# A minibinder against a 3CxxC-type domain protein

The starting design is an 87-residue minibinder that lays its sheet against a helix and neighbouring loops of a 3CxxC-type domain-containing protein from Hypocreales. All structures and binding effects here are computed, not measured.

Target: MPPGGKKKKRSKKQKKWSLFPDLHDAVTTKLEEEGILLDFNQVDDEVCLKDYDTNIMGRFICRNDKCSKDSWGSKTVAITIRLYRGSSYNARVYYQHCKSCNGISKPVLDSDSYAERVLYRMRIWHDVEVEKPRHQPKKGPPHEEDLCEGC

Starting binder: NNLPGETQKYVFRAKDGTILDLSVRPRPDYLKVVALVFQPGKKEPAVLRGSSKEEIISQIREYAAKQPESVKELAEKAIKAVRAVRQ

Binder T7, S23, R25 and V34 surround target L37. Binder R25, R27 and Y30 engage target D39, while binder K32 and R49 face the acidic target helix, and binder E6 rests on target G86. Each round changes the parent sequence, the best design so far.

## The sheet and its edges

Round 1. With R13D, V33M and L36K in place, predicted binding is far weaker than the parent's. The original residues only graze target H135, L37 and E32–G35, respectively. The variant has no reliable pose, so the blame cannot be apportioned.

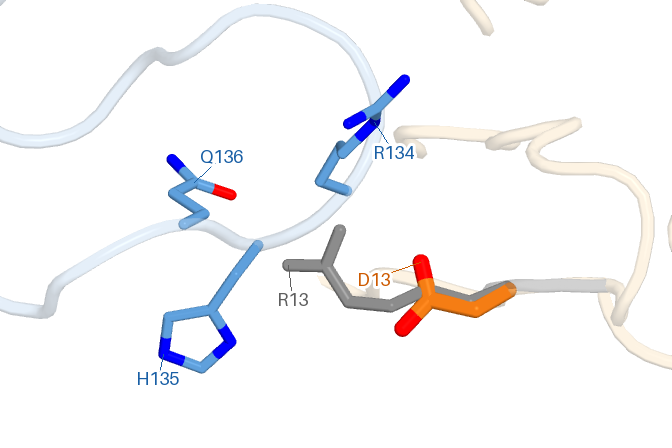
R13D overlaid on the parent pose, with the old side chain gray, the new orange, and target R134, H135 and Q136 blue. Each close-up shows one of several predicted models, with close polar atoms joined by dashes; a bond that most other predictions lack is treated as absent in the text.

Round 2. The modelled grip of the D21H, F38I, R49I variant loosens sharply. Of these sites, only R49 steadily touches the target, bonding to the T29 backbone and pairing with E32 and E33. Isoleucine can do neither, a plausible cause.

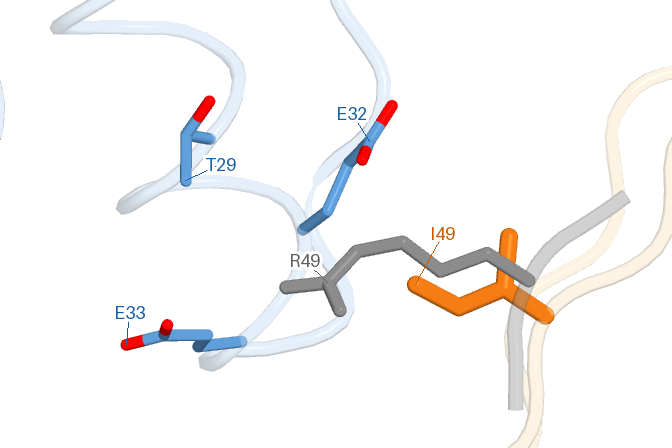
R49I beside target T29, E32 and E33.

Round 3. Bearing L3N and R13V, the binder is predicted to bind less strongly. Loop residue L3 has no lasting contact, and R13, on the first strand, only brushes target H135, so the contacts explain little.

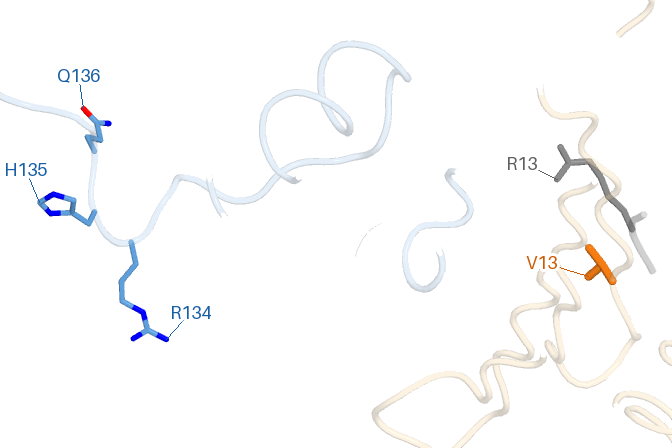
R13V near target R134, H135 and Q136.

Round 4. L3N, V11E and R13V are expected to weaken binding greatly. Adding V11E to the previous pair appears to deepen the loss. V11 makes no steady target contact, so glutamate may instead unsettle the first strand.

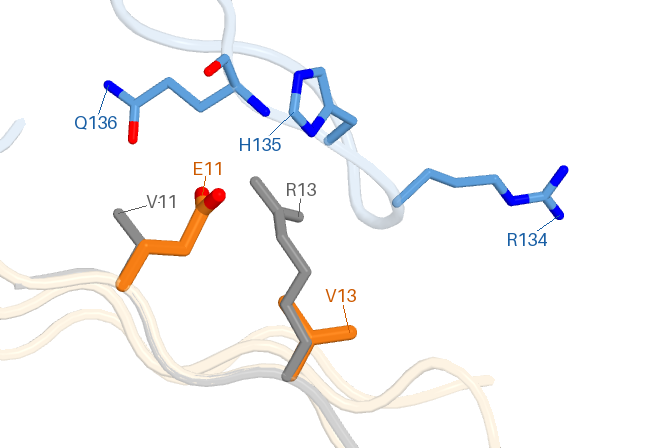
V11E and R13V overlaid near target R134, H135 and Q136.

## Around target L37 and D39

Round 5. For E6K with R25A, the prediction is much looser binding. On the second strand, R25 lies across target L37 and S87, bonds to the L38 backbone and pairs with D39. Alanine probably leaves that surface uncovered, though the charge reversal beside target G86 may also hurt.

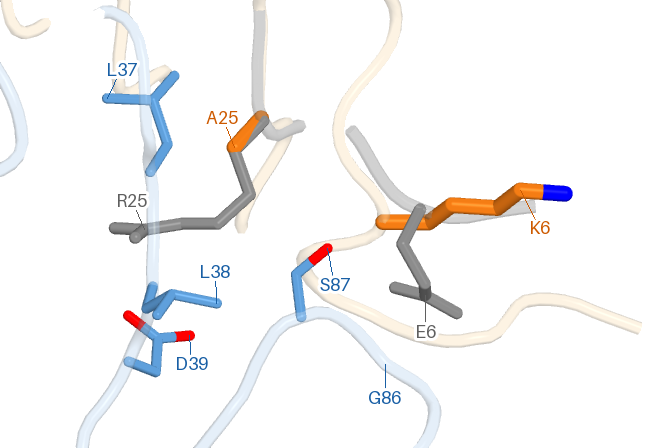
R25A and E6K overlaid near target L37, D39 and G86.

Round 6. Once L3F, K9I and R25S are in, computed binding is far looser. L3 and K9 contribute little direct contact, so suspicion falls on serine, which offers target L37 little to pack against.

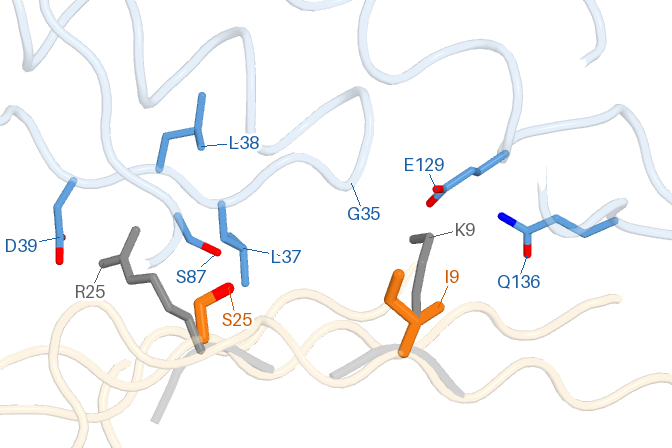
R25S and K9I overlaid near target G35, L37 and D39.

Round 7. With N2S, R25M and S58E, predicted binding is far weaker. Methionine keeps a long, greasy chain but cannot pair with target D39. Neither N2 nor helical S58 holds the target, and without a credible pose the cause stays open.

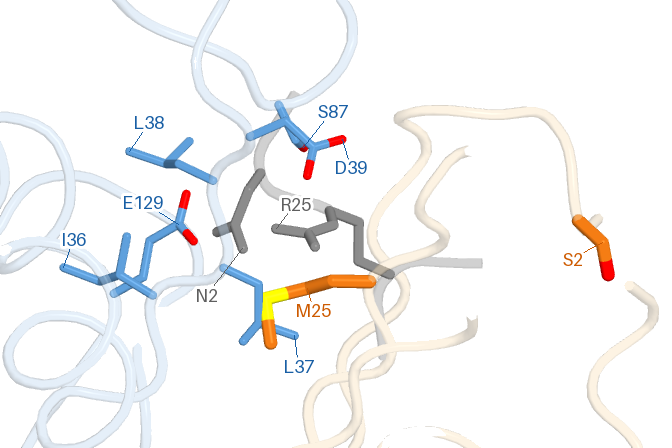
R25M and N2S overlaid near target L37, D39 and E129.

Round 8. The predicted grip of the L3M, L36R variant slackens badly. L36, on the third strand, skims the end of the target helix at E32–G35. Arginine might seem suited to those acids, but may not fit there; its effect is not separated from L3M.

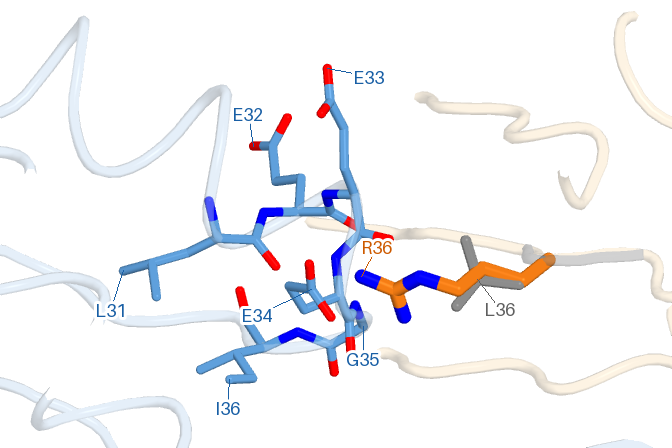
L36R overlaid near target E32, E33, E34 and G35.

Round 9. Carrying N2E, R25Q and R49I, the binder is modelled as binding far less strongly. Removing these arginines forfeits their salt bridges to target D39, E32 and E33, and N2E adds negative charge, probably a poor combination for an acidic site.

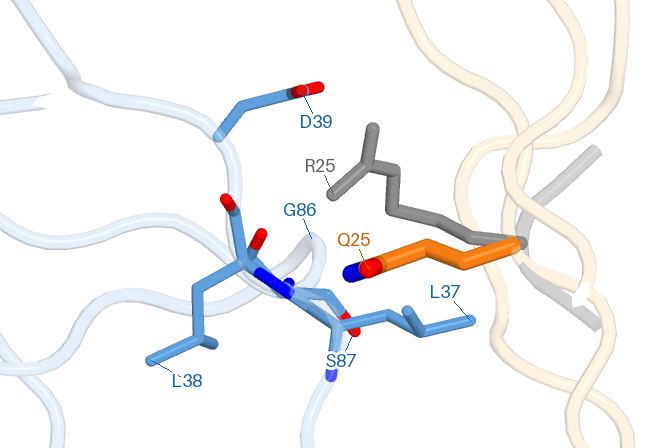
R25Q overlaid near target L37, D39 and S87.

Round 10. L3P with R25L is expected to weaken binding severely. Leucine gives up the charge pairing with target D39, while proline constrains the binder's N-terminal loop. No dependable pose emerges to show which matters.

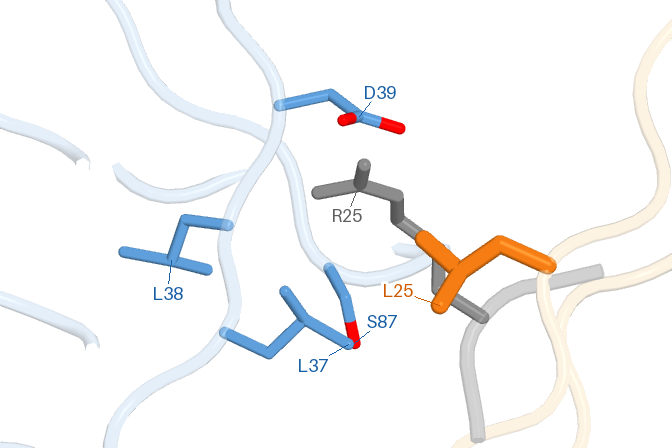
R25L beside target L37, L38, D39 and S87.

## The charged rim

Round 11. For K9R with D21N, the prediction is tighter binding, and this becomes the parent sequence. K9 merely grazes target G35, whereas R9 bonds to that backbone and forms a salt bridge with target E129. Position 21 has no steady contact either way. The pose shifts and R25 loses its bond to target L38, so R9 cannot safely take all the credit.

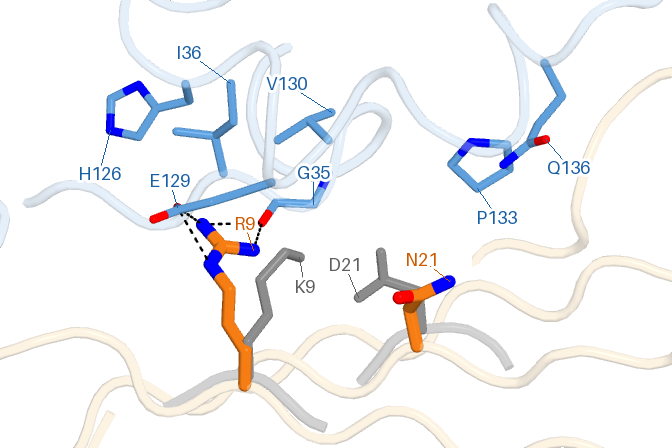
K9R and D21N with target G35, E129 and P133.

Round 12. With K32R, F38T and E44K in place, computed binding is far weaker than the new parent's. K32 pairs with target E32, F38 now leans on target P133, and E44 lacks a steady partner. Arginine keeps the charge, so its different shape or the missing aromatic ring may be responsible.

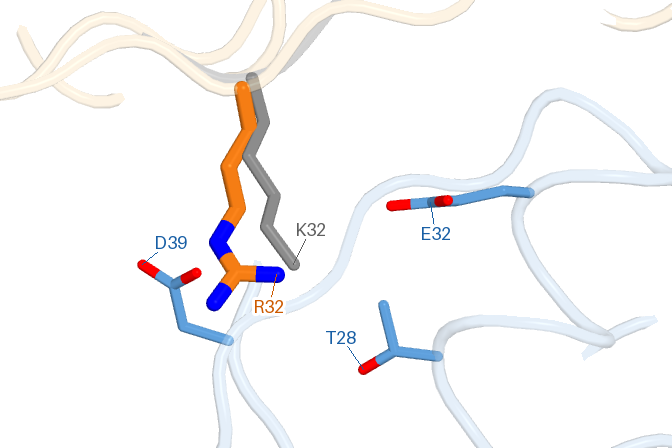
K32R beside target T28, E32 and D39.

Round 13. The modelled grip of the E6K, Q59A variant loosens greatly. E6 now hydrogen-bonds to target G86 and S87, while helical Q59 has no regular contact. Lysine's side chain cannot accept hydrogen bonds, making it the likelier culprit.

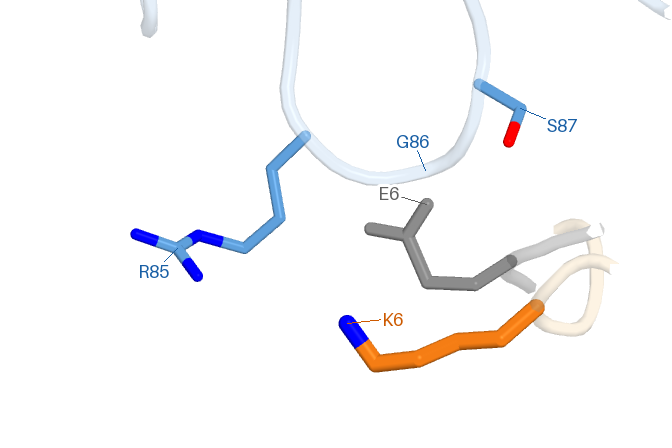
E6K overlaid near target R85, G86 and S87.

## The central patch and its neighbours

Round 14. Bearing R9K, R25L and V33A, the binder is predicted to bind far more strongly, and all three changes carry forward. L25 nestles against target L37 and L38, giving up the D39 salt bridge, while binder R27 keeps its own and gains a bond to the target S87 backbone. K9 lets go of target E129, and A33, like valine, only skims target L37.

Binder T7 and V34 gain packing on target L37 and E32, as binder F38 and V47 leave target P133 and E33. Snugger hydrophobic seating may explain the gain, but R25L also appears in round 10, so the accompanying residues evidently matter.

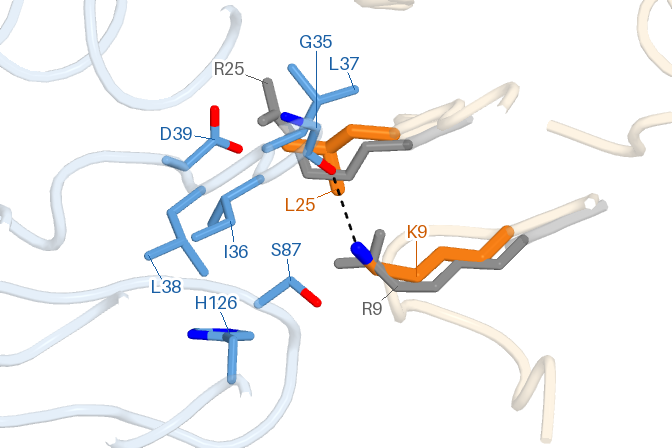
R25L and R9K with target G35, L37, L38 and D39.

Round 15. N21R, E44K and Q59R are expected to leave binding about as it is, and the parent stays. None of these positions steadily meets the target before or after, which probably explains why the added charge is tolerated.

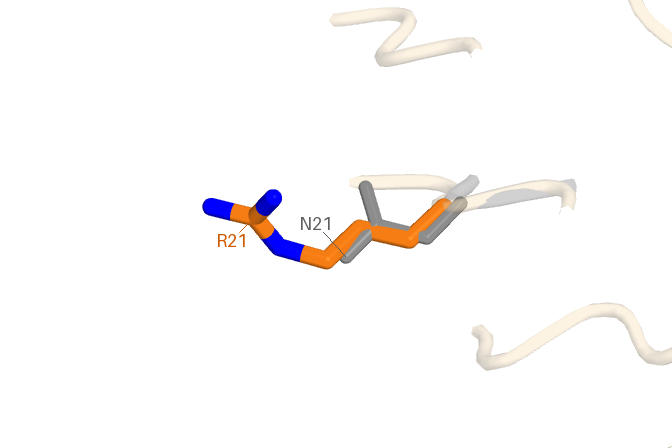
N21R, with no target residue close enough to draw.

Round 16. For E6H, L25I and R49E, the prediction is far looser binding, with no trustworthy pose. E49 would face target E32 and E33 with like charge. Histidine may also disturb the bonds to target G86 and S87, and β-branched isoleucine the fit on target L37 and L38.

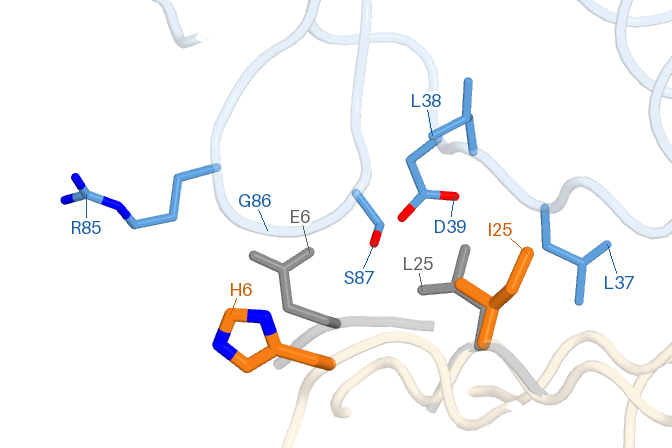
E6H and L25I overlaid near target L37, L38, G86 and S87.

Round 17. Once G5Y and L25N are in, modelled binding is much looser. The Y5 backbone and N25 both hydrogen-bond to target S87, and binder K32 reaches the target L38 backbone. However, position 25 stops packing against L38, binder T7 loses its packing on target L37, and binder E6 its bond to the S87 backbone. The new polar contacts seem a poor trade.

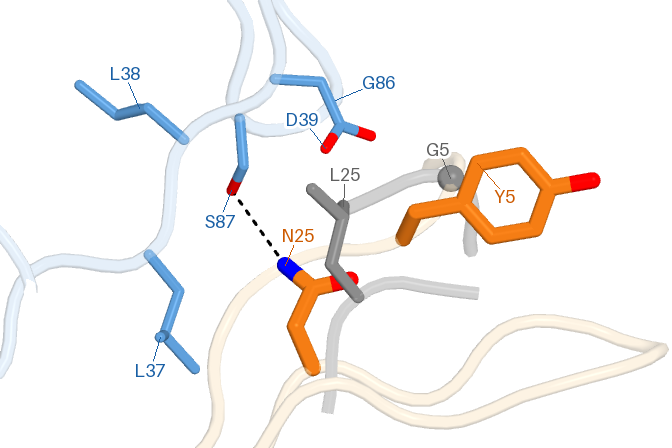
L25N and G5Y beside target L37, L38 and S87.

Round 18. With R27H and R49K, predicted binding is weaker. H27 keeps only a hydrogen bond to target D39, losing the salt bridge and the bonds to target G86 and S87. K49 still pairs with target E32 but misses E33 and T29. New salt bridges from binder K9 and R13 to target E129 and E131 do not compensate, suggesting that arginine's reach matters at one or both sites.

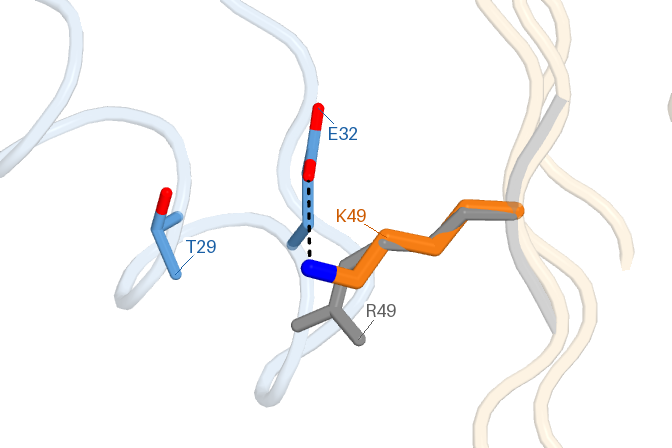
R49K near target T29 and E32, with the parent laid onto the new pose.

## What the target wants

The best design comes from round 14. It differs from the start by D21N, R25L and V33A, and has a confidently modelled interface with far stronger predicted binding.

Final binder: NNLPGETQKYVFRAKDGTILNLSVLPRPDYLKAVALVFQPGKKEPAVLRGSSKEEIISQIREYAAKQPESVKELAEKAIKAVRAVRQ

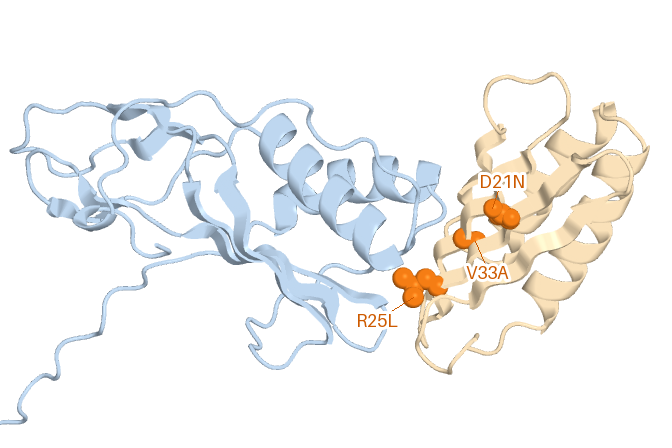
The final complex, with the target pale blue, the binder pale orange and side chains changed from the start as orange spheres.

The predictions favor a compact patch over target L37 and L38, built from binder T7, S23, L25 and V34, with L36 against the end of the target helix. Leucine at 25 is favored alongside N21 and A33, though none of these changes is tested alone.

Around that patch, they favor basic side chains facing acids: binder R27 on target D39, supported by binder Y30, then K32 on target E32, and R49 on target E32 and E33. In the binder loop, E6 and T7 supply hydrogen bonds to the target's G86–S87 segment.

Combinations to avoid include those that replace R27 or R49, put a small or neutral polar residue at 25, or place positive charge at 6 or 36. Extra positive charge at binder 21, 44 and 59 brings no predicted benefit.